The target is a KOW domain-containing protein from Intramacronucleata, and the sequence used here may be just one domain of it. The binding site consists mostly of loops and short stretches of strand, and takes in both ends of the chain.

Target sequence: MGKIMKPGRVVILLAGRHAGKKAIIVRQHDDGKKDKKFAHALVAGIERNPLKVTGRMSQKKIARRSKVKPFVKLVNYNHLMPTRYLVATEIDLKTSVSEDKLANKESRKQMKREVRKLFEEKYNNPAPKSDKTNHVGFFFKKLRF

Starting design, a helical minibinder of 63 residues: EEEEEEKEKKKKKKIKKLKKAWRKLIKSSSKEEREKIYEEMAELGEGELAEIVKDPIKLFKSQ

Folding the sequences together gives this model.
């Protein structure tokens, strides 16, 4: 599991309130931790994807529709399905997301604001197109199934 | 409106089945057991989900 569940891996949640949503692994715990004895990962994902925008929309409407609602949580590996997509270099969450920030409401709220800013920055200012493709685009795309 | 609700029910049902198959794969201990689970996962895939379920199968085989 170590090569599969690694930082930057895009995963799909299979249970809970966020079932069907995409997230990025920030840190994995293949053997668990002192207070969580099962394999789990810290993930940051998208609860509400940005809406489509057109050239006819006002700048104010485009800004409103381009917002991202994030989430951050610890999730059991049983509830995380990995994808081929890796965004470790494109979306670096290591400085903004940590487990200790989940300990209280204010630090969690501030962490989510930082994650939102980072996601929106990457969504609105995509890296130049590369031959490795659109891993970041996959992360922001709403799944239809 | 009923069509939207029916789509959400189908989506949740697909995710629940996929969760069960994925849980089996993580706990599996033999190649024979895994091959059965790969077939189960492939049968769950329809439309966009069909492409996505190929990813965990490939990743698991390559480790």
């Amino acid at each position: 599991m170590g090569k599969i569940m690694k930082p930057g891996r895009v995963v799909i949640l299979l249970a809970g309130r966020h079932a069907g949503k995409k997230a990025i692994i920030v840190r994995q715990h293949d053997d668990g931790k002192k207070d969580k004895k099962f394999a789990h990962a810290l993930v940051a994902g998208i609860e509400r994807n940005p809406l489509k925008v057109t050239g006819r929309m006002s700048q104010k409407k485009i800004a409103r529709r381009s917002k991202v609602k994030p989430f951050v949580k610890l999730v059991n590996y049983n509830h995380l399905m990995p994808t081929r997509y890796l965004v470790a270099t494109e979306i670096d969450l290591k400085t903004s997301v940590s487990e200790d920030k989940l300990a209280n409401k204010e630090s969690r709220k501030q962490m989510k604001r930082e994650v939102r800013k980072l996601f929106e920055e990457k969504y609105n200012n995509p890296a130049p197109k590369s031959d490795k493709t659109n891993h970041v685009g996959f992360f922001f795309k709403k799944l239809r199934f | 409106e009923e069509e939207e609700e029916e789509k959400e029910k189908k989506k949740k049902k697909k995710i629940k089945k996929l969760k069960k198959a994925w849980r089996k794969l993580i706990k599996s201990s033999s190649k024979e057991e895994r091959e059965k689970i790969y077939e189960e996962m492939a049968e769950l895939g329809e439309g966009e989900l069909a492409e996505i379920v190929k990813d965990p199968i490939k990743l698991f085989k390559s480790q």

All structures are computed, and the effect of each mutation is judged from a prediction of the complex, with nothing measured. Each variant is built on and compared with the template, the best design so far. Mutations always refer to the binder, which meets the target mainly through helix 1 and helix 3.

## Variant 1

W22, in helix 1, lies among target M1, L14, N78, L80 and P82 and hydrogen-bonds to the backbone of target Y77 and L80. I52, in helix 3, touches target I12 and L143. What does W22M+I52W do?

Computed binding drops sharply, and no reliable bound structure emerges. Methionine lacks tryptophan's broad ring and hydrogen-bond donor, while tryptophan may be too bulky at 52. Either could be responsible.

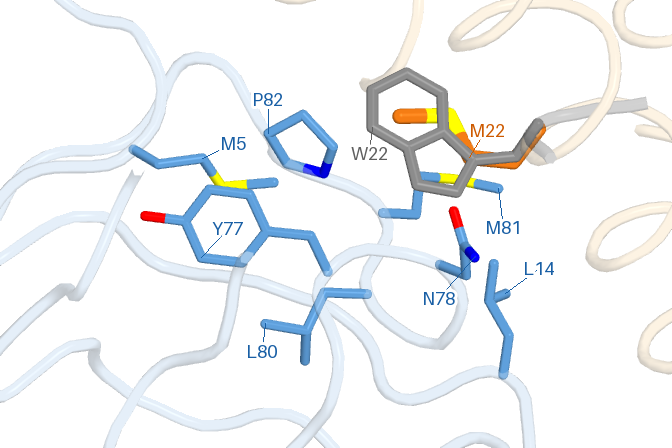
W22M near target L14, Y77, L80 and P82, with the old side chain gray, the new one orange and target residues blue, as in all close-ups. Here and below, any dashes link polar atoms that lie close in one sampled model; the description keeps to bonds found in a majority of the models.

## Variant 2

In helix 1, K14 hydrogen-bonds to the backbone of target F145, and I26 rests against target Y77. How does K14I+I26L compare?

Predicted affinity increases greatly, making this the template. I14 trades the hydrogen bond for nonpolar contact with target F145, and L26 reaches target N78 as well as Y77. Better burial of these surfaces is a plausible reason, though the credit cannot be divided.

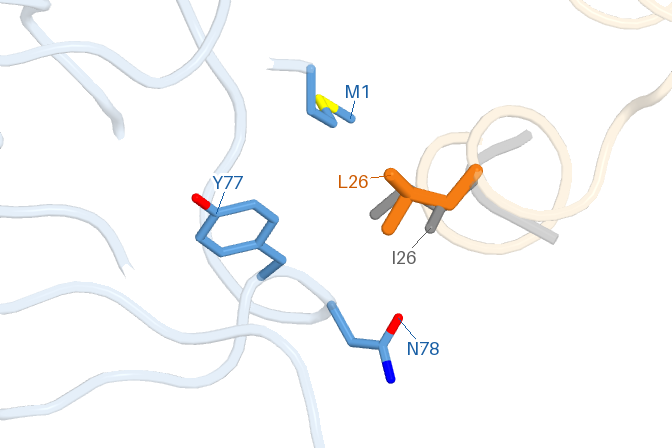
I26L with target M1, Y77 and N78.

## Variant 3

In helix 3, L49 touches target L143 and F145, while L59 sits against target I4, R9 and P82. What follows from L49M+L59A?

Computed binding goes down, so the template stays. M49 keeps the same partners, but A59 retains only target I4. Alanine is probably too short to span this patch.

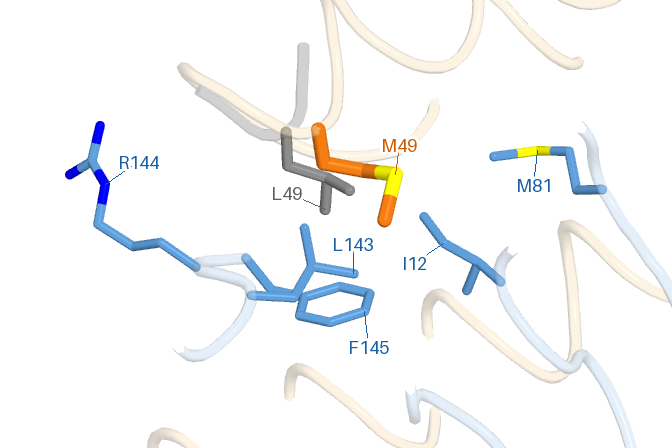
L49M with target M81, L143 and F145.

## Variant 4

K11, in helix 1, leans on target F145, and V53, in helix 3, only grazes target M81. Which way does K11I+V53M move the prediction?

Predicted affinity decreases, and the variant is dropped. I11 meets target L143, R144 and F145, and M53 settles against target M81. However, binder I15 loses target A19 and F145, so the added contacts may come at the expense of an existing fit.

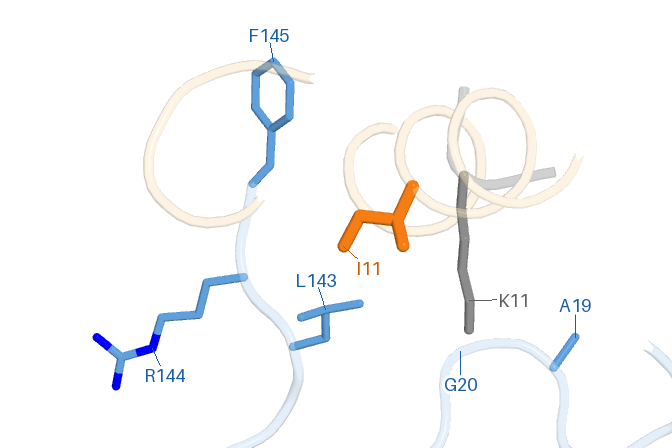
K11I with target L143, R144 and F145.

## Variant 5

K19, in helix 1, lies along target L14 and H79, and L59 spans target I4, R9 and P82. What happens with K19F+L59V?

The result is a large fall in computed binding, leaving the template unchanged. F19 adds target A15, but V59 holds only target I4. Binder W22 also loses its hydrogen bond to target Y77 and its packing with L80, suggesting a disturbance at the center of the interface.

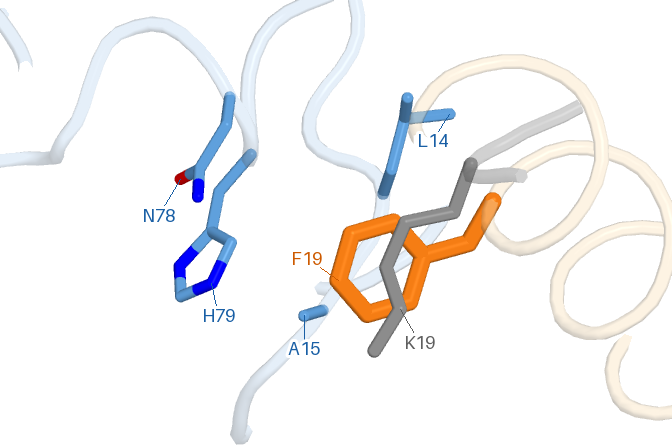
K19F with target L14, A15 and H79.

## Variant 6

I14 touches target F145, and L26 touches target Y77 and N78. What is the effect of I14M+L26I?

Predicted affinity holds about level, and the template is kept. M14 still meets target F145, while I26 exchanges target N78 for M1. Since isoleucine is tolerated at 26 here, the gain in variant 2 may owe more to position 14.

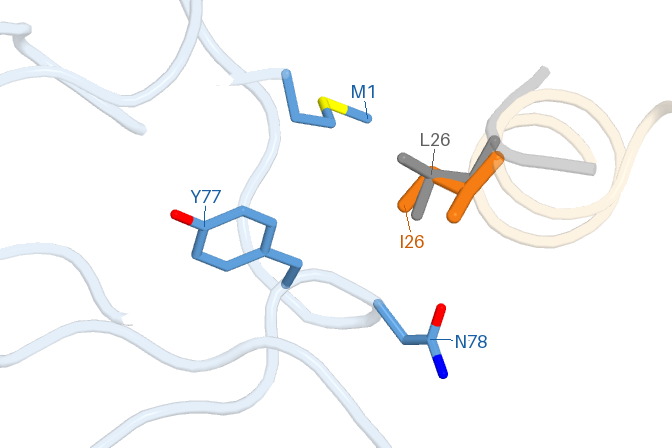
L26I with target M1, Y77 and N78.

## Variant 7

I15, in helix 1, nestles among target L14, A19 and F145. L59 covers target I4, R9 and P82. How does I15A+L59D fare?

Computed binding falls steeply, with no trustworthy placement of the binder, and neither mutation is kept. Alanine probably leaves a gap at 15. Aspartate could in principle pair with target R9, but it puts a charge against nonpolar I4 and P82.

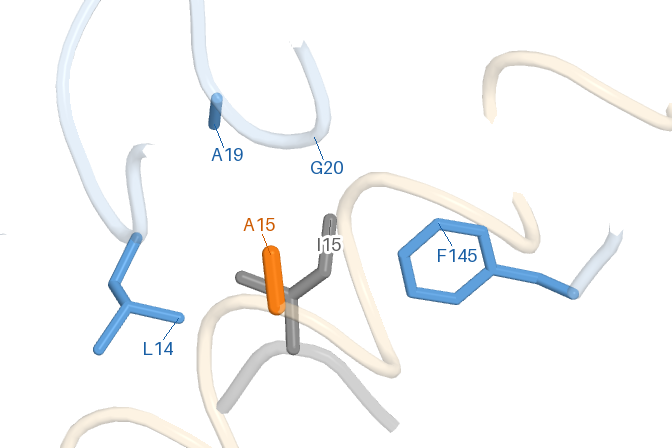
I15A with target L14, A19 and F145.

## Variant 8

I14 rests on target F145, and L59 on target I4, R9 and P82. What does I14E+L59F change?

A large decrease in predicted affinity rules this variant out. E14 hardly reaches target F145, and F59, despite its size, contacts only target I4. Position 14 seems to prefer a nonpolar side chain, and position 59 may need leucine's particular shape.

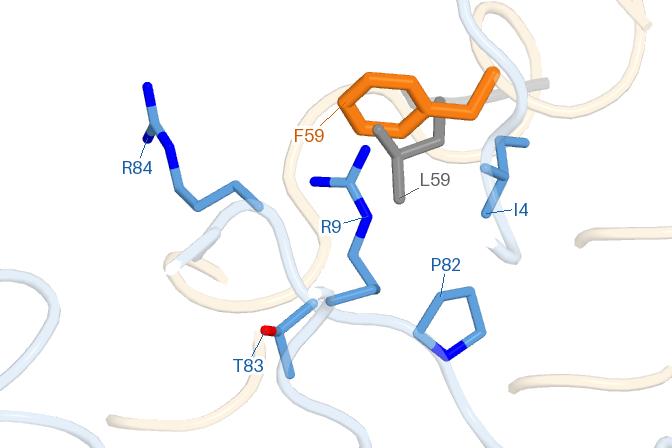
L59F with target I4, R9 and P82.

## Variant 9

L26 contacts target Y77 and N78, while F60, in helix 3, covers target M1 and I4. Where does L26M+F60L lead?

Computed binding goes down, and the template stands. M26 swaps target N78 for M1, and L60 loses target M1. The aromatic ring may cover the target's N-terminus better, although M26 could also contribute to the decline.

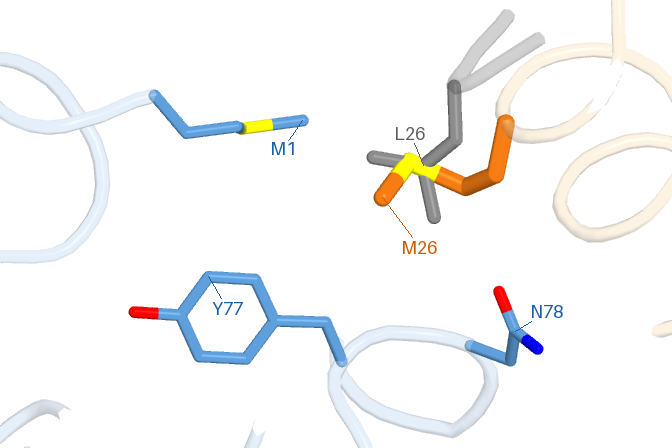
L26M with target M1, Y77 and N78.

## Variant 10

K11 and I14 both touch target F145. What comes of K11R+I14L?

Predicted affinity is essentially unchanged, so neither mutation is adopted. Both new residues keep target F145, and R11 adds a hydrogen bond to the backbone of target G20, with no evident net benefit. Isoleucine, methionine and leucine all appear workable at 14.

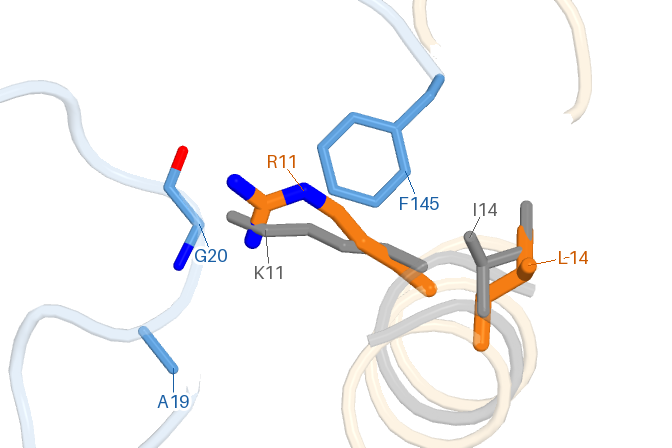
K11R+I14L with target A19, G20 and F145.

## Variant 11

L26 sits against target Y77 and N78, and E48, in helix 3, forms a salt bridge with target K141. How does the prediction respond to L26I+E48D?

Computed binding goes down, and the template remains. I26 touches only target M1. D48 keeps the salt bridge, contacts target L143 and R144, and hydrogen-bonds to the R144 backbone. Because L26I is tolerated in variant 6, the shorter acid is suspect, perhaps shifting the binder, but its own contacts do not explain the loss.

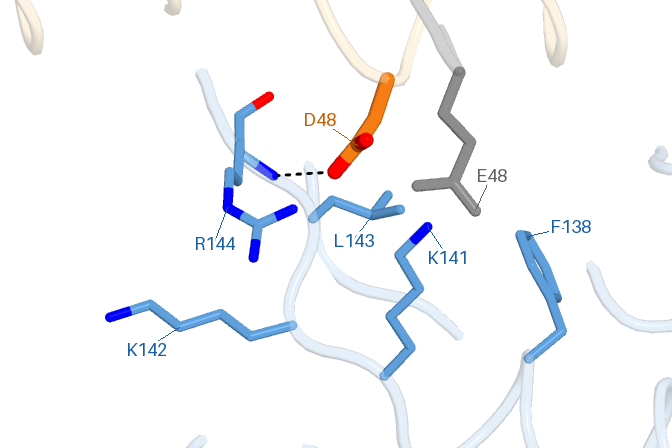
E48D with target K141, L143 and R144.

## Variant 12

K11 touches target F145, and I15 touches target L14, A19 and F145. What does K11R+I15L bring?

Predicted affinity increases, and this becomes the template. R11 stays on target F145, while L15 keeps target A19 and F145 and trades L14 for G20. Binder L18 picks up target L14, and binder R23 reaches target N78. Leucine may seat the helix better, as K11R brings no gain in variant 10, though neither mutation is tested alone.

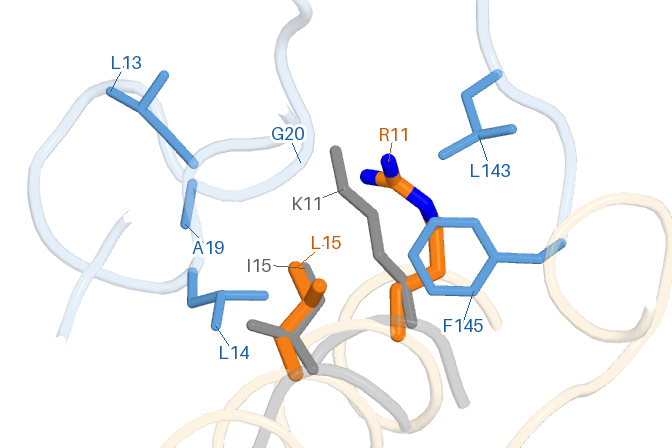
K11R+I15L with target L14, A19, G20 and F145.

## Variant 13

K19 runs along target L14 and H79, and P56, in helix 3, sits against target M81 and P82. What is the outcome of K19N+P56E?

Computed binding goes down by a wide margin, so both are discarded. N19 loses target H79, and E56 keeps proline's partners but brings a charge to their nonpolar surface. Binder W22 and L26 also lose target M1. Lost reach at 19 and an ill-placed acid at 56 are both plausible causes.

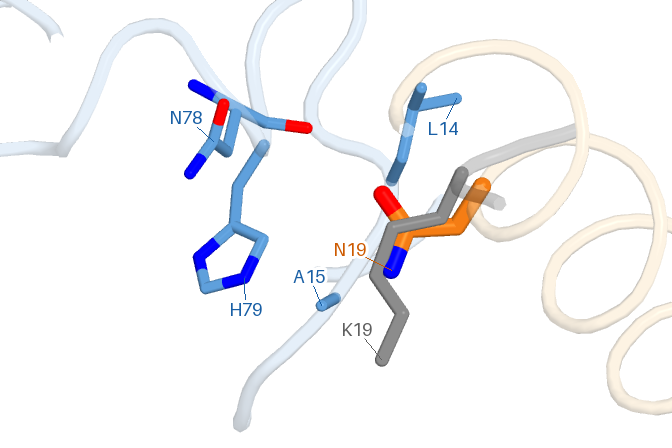
K19N with target L14 and H79.

## Variant 14

E3, in the binder's N-terminal loop, has no lasting target contact, and I52 now touches target F138. How does E3S+I52L perform?

Computed binding goes up, giving a new template. S3 remains free of steady contacts, while L52 reaches both target F138 and L143. Leucine's different branching probably suits this hydrophobic patch, although an indirect effect of E3S is possible.

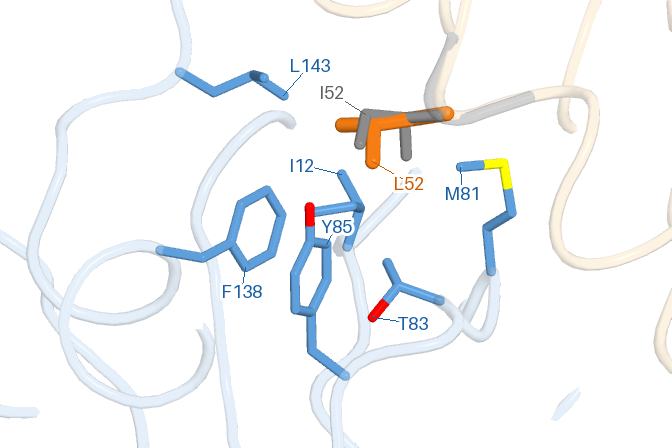
I52L with target M81, F138 and L143.

## Variant 15

K12, in helix 1, makes no consistent target contact, and P56 meets target M81 and P82. What does K12R+P56A do?

Predicted affinity stays about where it is, as does the template. R12 hydrogen-bonds to the backbone of target G16, but A56 loses target P82, and binder E48 loses its polar links to target K141 and R144. Gains and losses may cancel, and proline appears replaceable at 56.

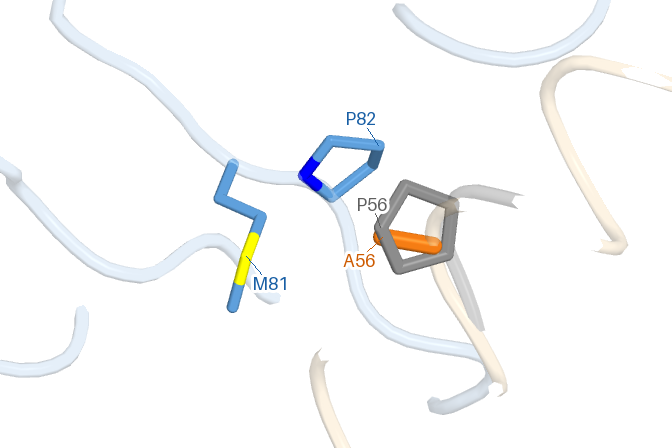
P56A with target M81 and P82.

## Variant 16

L26 contacts target M1, Y77 and N78. E48 pairs with target K141, lies against R144 and hydrogen-bonds to its backbone. What results from L26Y+E48D?

Predicted affinity decreases sharply, and the template is retained. Y26 loses target M1, and D48 gives up target K141 and R144, merely brushing F145. Aspartate can form the salt bridge, as variant 11 shows, so the bulky tyrosine may be compounding a poorer fit at 48.

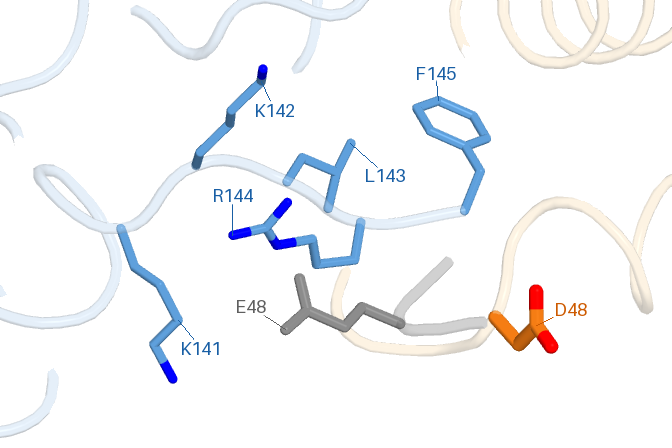
E48D with target K141, R144 and F145.

## The overall best design

Variant 14 is the best, carrying E3S+K11R+K14I+I15L+I26L+I52L. Its interface is confidently modelled, and its predicted affinity is far above that of the start.

Final sequence: EESEEEKEKKRKKILKKLKKAWRKLLKSSSKEEREKIYEEMAELGEGELAELVKDPIKLFKSQ

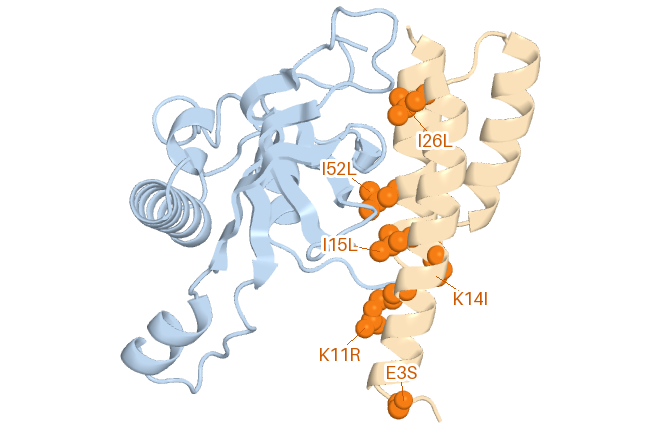
The final complex, with the target pale blue, the binder pale orange and side chains that differ from the start as orange spheres.

## What this target wants

The predictions favor a largely nonpolar interface centered on binder W22, which combines broad packing with hydrogen bonds to the backbone of target Y77 and L80. Around target F145, they favor isoleucine, leucine or methionine at binder position 14, leucine at 15 and 49, and arginine or lysine at 11. Leucine also suits 26, beside target Y77, and 52, against target F138 and L143. Binder L59 and F60 cover the target's N-terminal region, while binder K19 reaches target H79.

Two binder acids supply salt bridges: E48 to target K141, and D55 to target R84. D55 is never varied, nor is binder L18, which contacts target L14 and M81.

The predictions disfavor variants that replace W22, K19 or L59, shorten 15 or 48, put acids at 14 or 56, or place large aromatics at 26 or 52. Every mutation is tested with a partner, so these preferences for single positions remain inferences.